# Mutating a minibinder against cytidine deaminase

A strand phenylalanine, with a glutamate beside it and a helix nearby, offers a hydrophobic foothold on the target, cytidine deaminase from Eurotiomycetidae. The binder has 75 residues and three helices.

Target sequence: MSSQLSATELQTLSSAAIGAKEAAHCPYSKFRVGACLLTEEGEFIVGANVENVSYPVGVCAERCAFSTAVVAGHKNFKAIAVATDIVPGASPCGMCRQFMREFCTPSFPVYMYGGDGKYTVKTMGELLPDSFGPNDLPR

Starting binder: GYESEEEYEYYIASFAYALIRASRVRYRYRRRGREDDPLLKRARRLKRKILELDRPDKDMVEEFNRLVRELARRA

Structure prediction before any mutation:
Amino acid sequence: MSSQLSATELQTLSSAAIGAKEAAHCPYSKFRVGACLLTEEGEFIVGANVENVSYPVGVCAERCAFSTAVVAGHKNFKAIAVATDIVPGASPCGMCRQFMREFCTPSFPVYMYGGDGKYTVKTMGELLPDSFGPNDLPR
Amino acid sequence: GYESEEEYEYYIASFAYALIRASRVRYRYRRRGREDDPLLKRARRLKRKILELDRPDKDMVEEFNRLVRELARRA
Repeated sequence: MSSQLSATELQTLSSAAIGAKEAAHCPYSKFRVGACLLTEEGEFIVGANVENVSYPVGVCAERCAFSTAVVAGHKNFKAIAVATDIVPGASPCGMCRQFMREFCTPSFPVYMYGGDGKYTVKTMGELLPDSFGPNDLPR
Repeated sequence: GYESEEEYEYYIASFAYALIRASRVRYRYRRRGREDDPLLKRARRLKRKILELDRPDKDMVEEFNRLVRELARRA
């Protein structure tokens, strides 16, 4: 349910994601992406894209934030904000959607901020319907 | 209370900045065996109270930001 965040949580999430764009390493595309992941414990974990000259080696902002959170021991998440410079704000790429799917319920909200500070929101279930998940793997 | 939406947004942006800084400071405290520091615990408790509110008082935000600055100085 996308309205479960307090106004303070949402505004903090947006400010942190937008600010995280400054940390991007994107000399090839010049396309900055910042992200901020909110855990159920109330931790705000930022990420930014880290490009590689071999593009498939690069790591998106969302994966940076989730990887950091998971390595720190967090298992349950409330929301993520993703901020780009274009208008309207960009959606996560397909690889990032699959990566987030591993850790998120279908109702997990993804807030997508554009360069004008406006956002749209979609759930993981909307971004990656009928997705392959942990329960699909043979034993 | 806040005099304008711009003032509110300024305070919340300052809080977001302080939160990110606090994460780095907490890491340093943990490395040095100081994760039980009373100021660190107080800052974490105040953070949780602020995050529960739709409109935290300016005083709460200012106090949290001050605690983070003090923790950073002592790190």

All structures and effects on binding here are computed predictions, plausible perhaps, but not measured. Each variant is made from and compared with the baseline, the best design so far, and its mutations carry forward only if it becomes the new baseline. Mutations are always in the binder.

## I20V, D54E and L67M

Problem: Ile20 in helix 1 rests on target Val46. Loop residue Asp54 hydrogen-bonds to target Ala7 and Thr8, while Leu67 in helix 3 has no lasting contact. Suppose I20V, D54E and L67M are introduced. What happens to predicted binding?

Solution: It likely improves greatly, and this becomes the baseline. Val20 still meets Val46, Glu54 only grazes its partners, and Met67 stays off the interface. Binder Tyr8, Leu19 and Ser23 gain contacts with target Gln11, Thr12 and Glu43, respectively. Helix 1 may sit better, but no single mutation can take the credit.

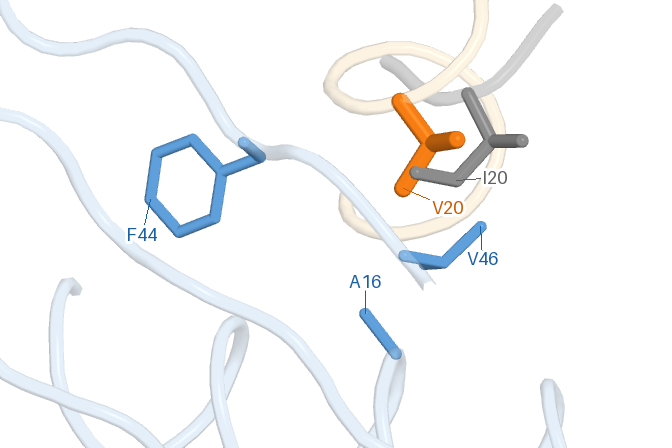
I20V near target Ala16, Phe44 and Val46, with the old side chain gray, the new one orange and target residues blue. These views use one predicted model apiece and draw its polar contacts as dashes; the discussion ignores those that don't recur across predictions.

## L51S

Problem: Leu51 in helix 2 lies against target Glu9 and Phe44, its backbone hydrogen-bonded to target Ser6. Does L51S favour predicted binding or disfavour it?

Solution: The prediction strongly disfavours it. The binder cannot be placed reliably, probably because small, polar serine cannot replace leucine's hydrophobic packing.

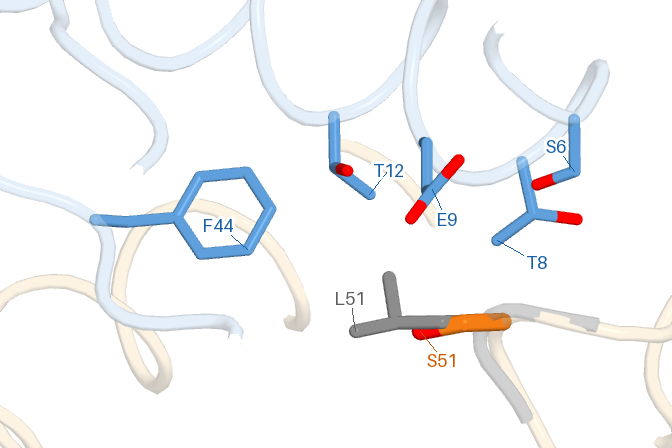
L51S, overlaid on the baseline pose, near target Ser6, Glu9 and Phe44.

## V61I

Problem: Val61 in helix 3 makes no consistent target contact. If V61I goes in, is the modelled complex more or less stable?

Solution: It is predicted to be more stable, so V61I joins the baseline. Ile61 also lacks a target partner, and contacts do not explain the gain.

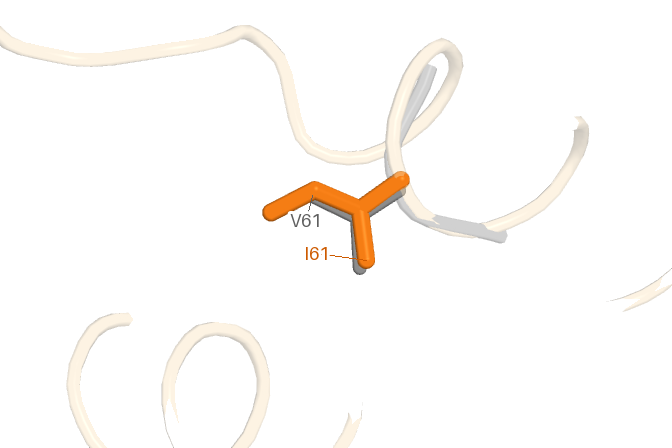
V61I, with no target residue close enough to draw.

## K47R

Problem: Lys47 in helix 2 forms a salt bridge with target Glu43 and a hydrogen bond to the backbone of target Gly42. Tell me whether K47R gains or loses predicted affinity.

Solution: It loses predicted affinity. Arg47 keeps both interactions, leans on Gly42 and reaches the backbone of target Glu41. The loss is unexplained, but shows that extra contacts need not help.

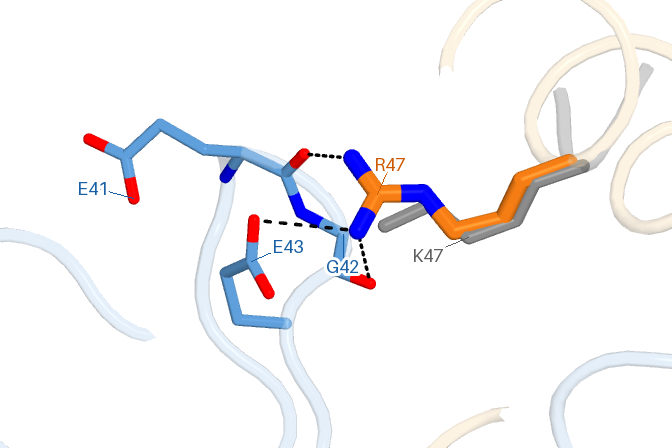
K47R beside target Glu41, Gly42 and Glu43.

## A16M

Problem: Ala16 in binder helix 1 nestles against the target's Thr12, Ser15 and Ala16. Suppose A16M is introduced. What happens to predicted binding?

Solution: It probably weakens sharply. No dependable bound arrangement emerges, suggesting that methionine is too large where the two helices meet.

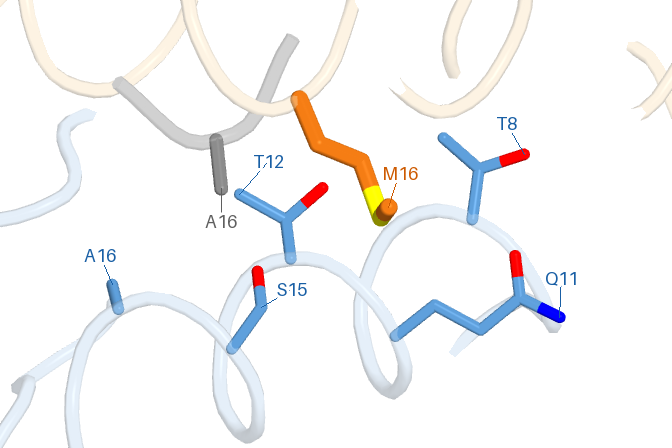
A16M facing target Thr12, Ser15 and Ala16.

## F15L

Problem: Phe15 in helix 1 leans on target Thr12. Does F15L favour predicted binding or disfavour it?

Solution: It is expected to favour binding, and enters the baseline. Leu15 keeps the Thr12 contact, and may fit against threonine's methyl group more comfortably than a rigid ring does.

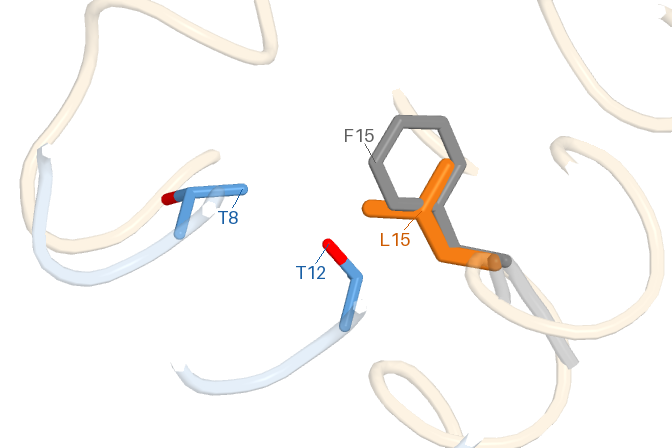
F15L near target Thr8 and Thr12.

## R26P, Y27R and R44M

Problem: Arg26 in helix 1 and Arg44 in helix 2 form salt bridges with target Glu43, while binder Tyr27 rests on target Ala72. With R26P, Y27R and R44M, is the modelled complex more or less stable?

Solution: Much less stable, by prediction. Both bridges vanish, Arg27 only brushes Ala72, and binder Arg30 loses its hydrogen bond there. Lost charge pairing and proline's tendency to disrupt helices may both contribute.

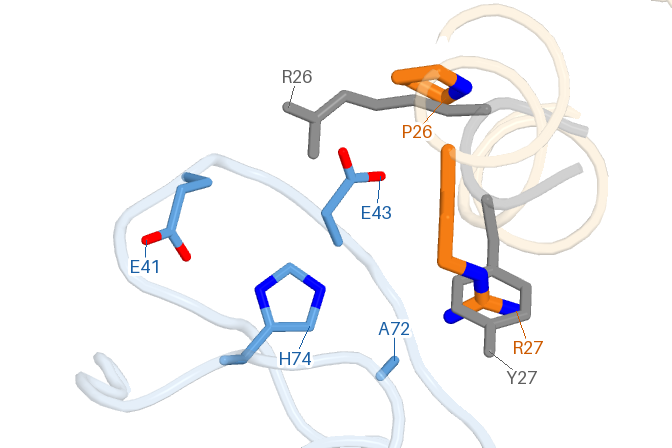
R26P and Y27R near target Glu43 and Ala72.

## S23Q

Problem: Ser23 in helix 1 hydrogen-bonds to target Glu43 and the backbone of target Phe44. Tell me whether S23Q gains or loses predicted affinity.

Solution: Predicted affinity falls. Gln23 trades those bonds for packing against target Ile45, and binder Arg44 loses its bridge to Glu43. Glutamine seems too long for this close polar fit.

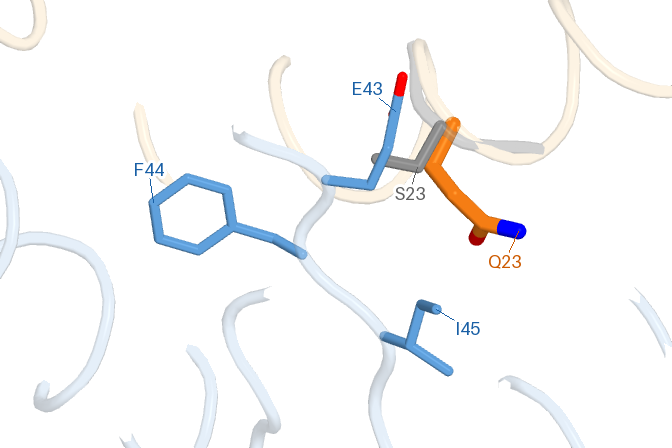
S23Q beside target Glu43, Phe44 and Ile45.

## I50L, L53E and E54D

Problem: Ile50 in helix 2 grazes target Thr8. In the following loop, Leu53's backbone hydrogen-bonds to Thr8 and Glu54 now rests on target Ala7. Suppose I50L, L53E and E54D are introduced. What happens to predicted binding?

Solution: It likely weakens greatly. Local contacts survive and some are added, but binder Tyr8 and Leu15 disengage from target Gln11 and Thr12. Helix 1 may shift, though the mutation responsible is not isolated.

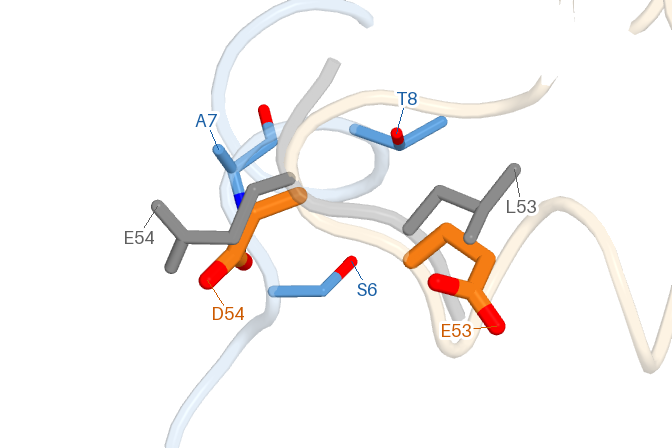
E54D and L53E near target Ser6, Ala7 and Thr8.

## E52R

Problem: Glu52 in helix 2 hardly reaches target Ser6. Does E52R favour predicted binding or disfavour it?

Solution: Neither, the prediction suggests, so the baseline stands. Arg52 is equally peripheral, which may be why reversing the charge matters little.

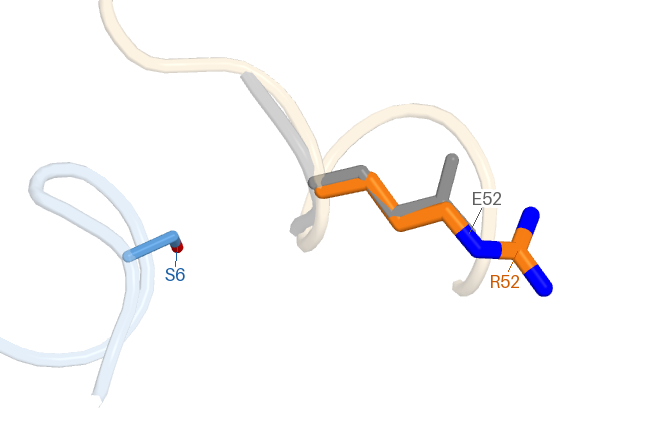
E52R near target Ser6.

## L15R

Problem: Leu15 in helix 1 sits against target Thr12. If L15R goes in, is the modelled complex more or less stable?

Solution: It is computed to be far less stable. Arg15 hydrogen-bonds to target Thr8 and Gln11 instead, while binder Tyr8 and Ala16 lose some packing. The new polar bonds apparently cannot make up for a looser fit between the helices.

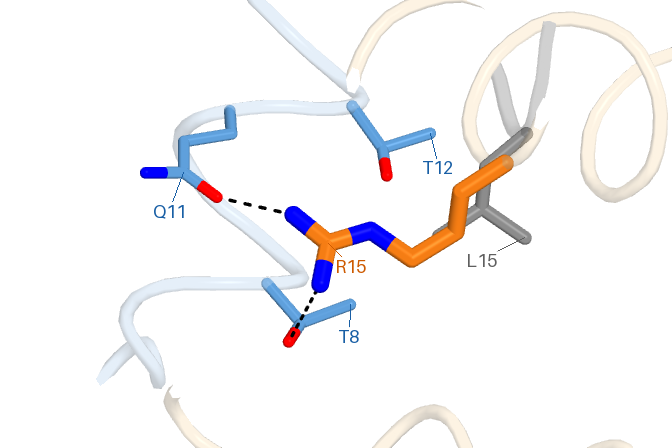
L15R among target Thr8, Gln11 and Thr12.

## R44Q

Problem: Arg44 in helix 2 pairs its charge with target Glu43. Tell me whether R44Q gains or loses predicted affinity.

Solution: Neither; predicted affinity is about unchanged, and Arg44 stays. Gln44 hydrogen-bonds to Glu43, and binder Arg26 adds packing there, so a neutral donor appears sufficient.

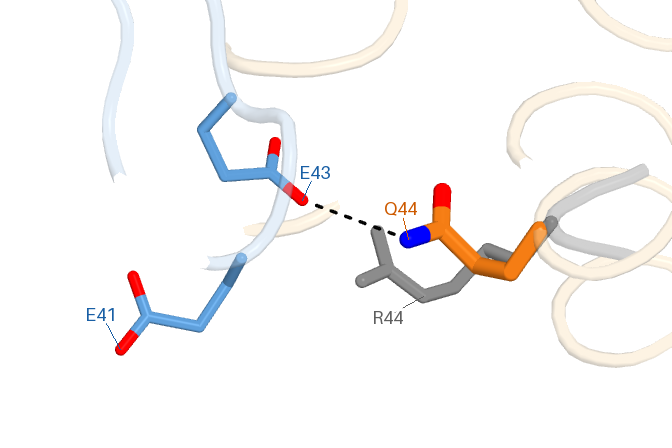
R44Q near target Glu41 and Glu43.

## Y27R

Problem: Tyr27 in helix 1 lies against target Ala72. Suppose Y27R is introduced alone. What happens to predicted binding?

Solution: Probably little change, and Tyr27 stays. Arg27 merely skims target Ile45, Thr68 and Ala72, so the ring seems dispensable. This points to R26P, R44M or the combination as the cause of the earlier loss.

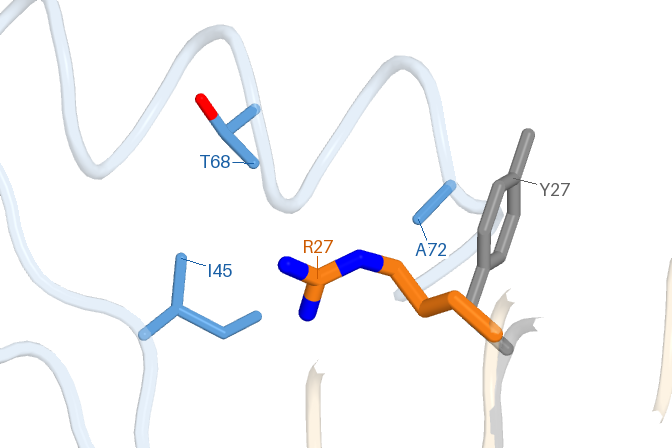
Y27R near target Ile45, Thr68 and Ala72.

## R24K, R30A and L51A

Problem: In helix 1, Arg24 brushes target Val46 and Arg30 hydrogen-bonds to the backbone of target Ala72. Binder Leu51 contacts target Ser6, Glu9 and Phe44. Do R24K, R30A and L51A favour predicted binding or disfavour it?

Solution: They are predicted to disfavour it heavily. Lys24 and Ala30 make no lasting contact, Ala51 falls short of Phe44, and binder Glu54 leaves target Ala7. Shortening Leu51 is a plausible cause, given L51S, but the other mutations may contribute.

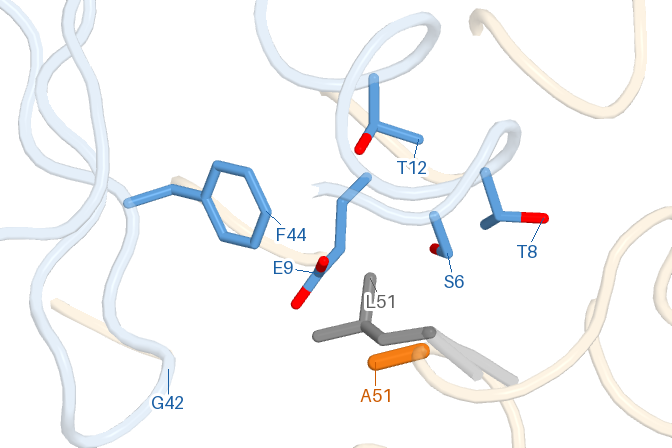
L51A near target Ser6, Glu9 and Phe44.

## E54Q

Problem: Loop residue Glu54 rests on target Ala7. If E54Q goes in, is the modelled complex more or less stable?

Solution: About equally stable, as modelled, so Glu54 remains. Gln54 keeps the packing and adds a hydrogen bond to Ala7's backbone. Negative charge seems unnecessary here.

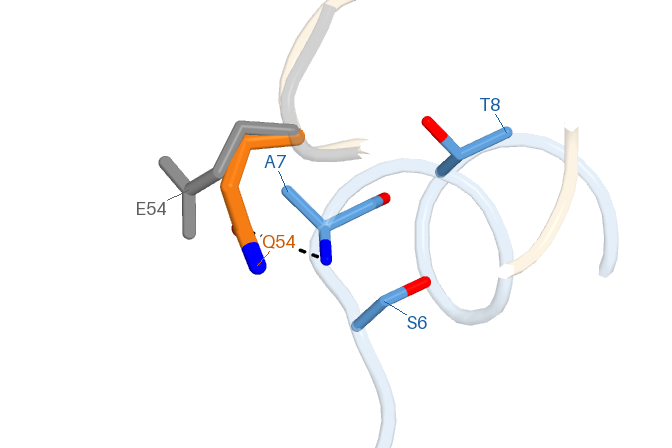
E54Q beside target Ser6, Ala7 and Thr8.

## R26H

Problem: Arg26 in helix 1 makes a salt bridge with target Glu43. Tell me whether R26H gains or loses predicted affinity.

Solution: Neither; expected affinity is similar, and the baseline holds. His26 hydrogen-bonds to Glu43, which may suffice while binder Arg44 and Lys47 supply positive charge.

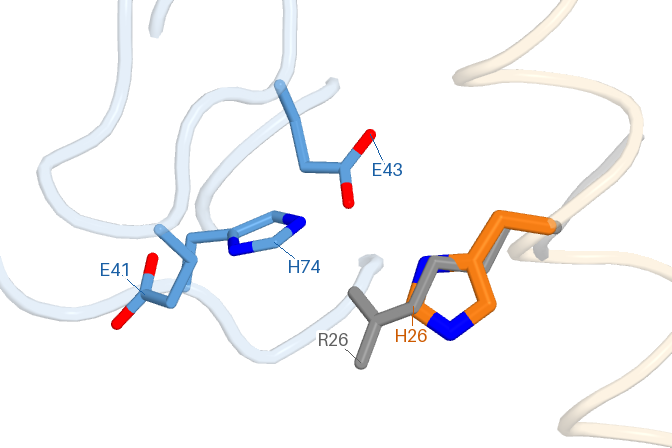
R26H near target Glu41, Glu43 and His74.

## S23K, L51H and E52Y

Problem: Binder Ser23 bonds to target Glu43 and Phe44, Leu51 lies against target Glu9 and Phe44, and Glu52 grazes target Ser6. Suppose S23K, L51H and E52Y are introduced. What happens to predicted binding?

Solution: It probably weakens severely. The binder's placement is too uncertain to assign contacts. Earlier single mutations make positions 23 and 51 the likelier causes.

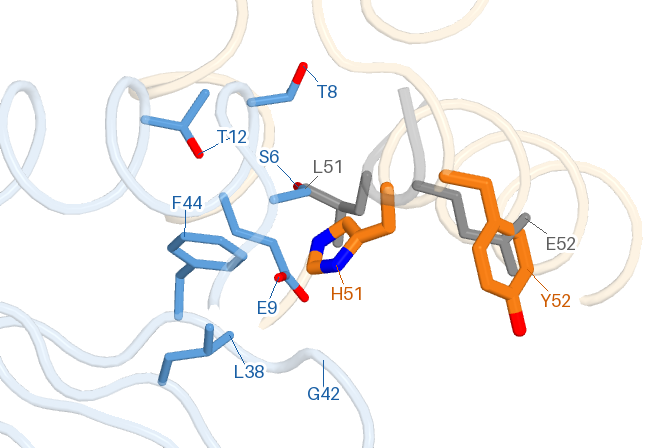
L51H and E52Y, overlaid on the baseline pose, near target Ser6, Glu9 and Phe44.

## V20G, R30Y and L51H

Problem: Binder Val20, Arg30 and Leu51 meet target Val46, Ala72 and Phe44, respectively. Do V20G, R30Y and L51H favour predicted binding or disfavour it?

Solution: They strongly disfavour predicted binding, and no trustworthy complex emerges. Glycine may remove packing and loosen helix 1, while polar histidine may suit Phe44 poorly, but the three effects cannot be separated.

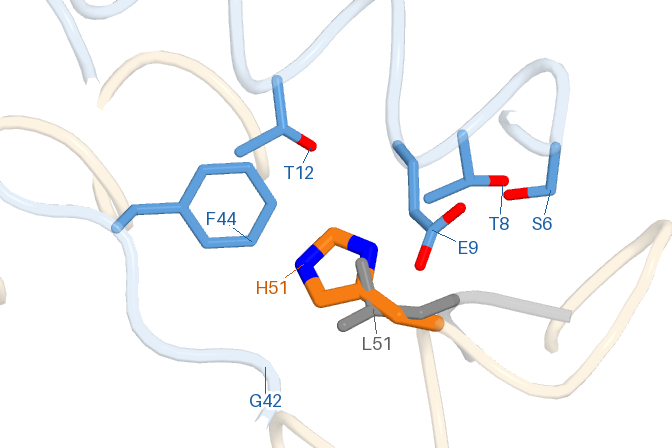
L51H near target Ser6, Glu9 and Phe44.

## What this target wants from a binder

The best design carries F15L, I20V, D54E, V61I and L67M. It is predicted to bind far better than the start, with a confidently modelled interface.

Final binder: GYESEEEYEYYIASLAYALVRASRVRYRYRRRGREDDPLLKRARRLKRKILELERPDKDMIEEFNRMVRELARRA

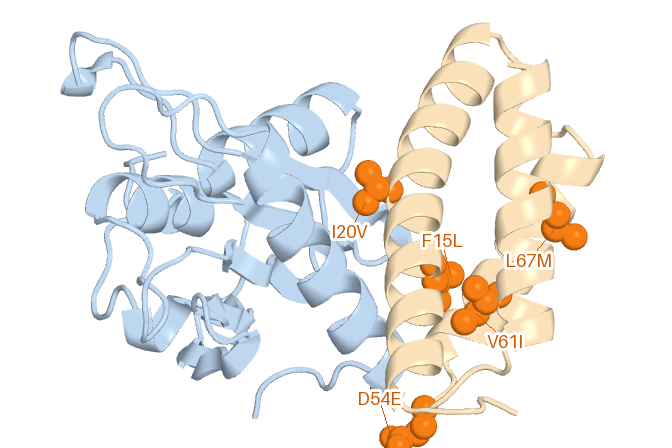
The final complex, with the target pale blue, the binder pale orange and side chains that differ from the start as orange spheres.

The predictions favour compact hydrophobic side chains on the binder: Leu15 and a small Ala16 against the target helix around Thr12, Leu19 and Leu51 against target Phe44, and Val20 against target Val46. Binder Tyr8 and Ile12 extend this face to target Gln11, though neither they nor Leu19 are varied here.

Around target Glu43, they favour a short Ser23 and lysine over arginine at binder position 47. Binder positions 26 and 44 each tolerate another hydrogen-bond donor, and positions 27, 52 and 54 accept the single mutations tried.

The predictions argue against bulk at binder position 16, arginine at 15, long side chains at 23, and small or polar residues at 51. Preserving the close fit appears to matter more than adding hydrogen bonds.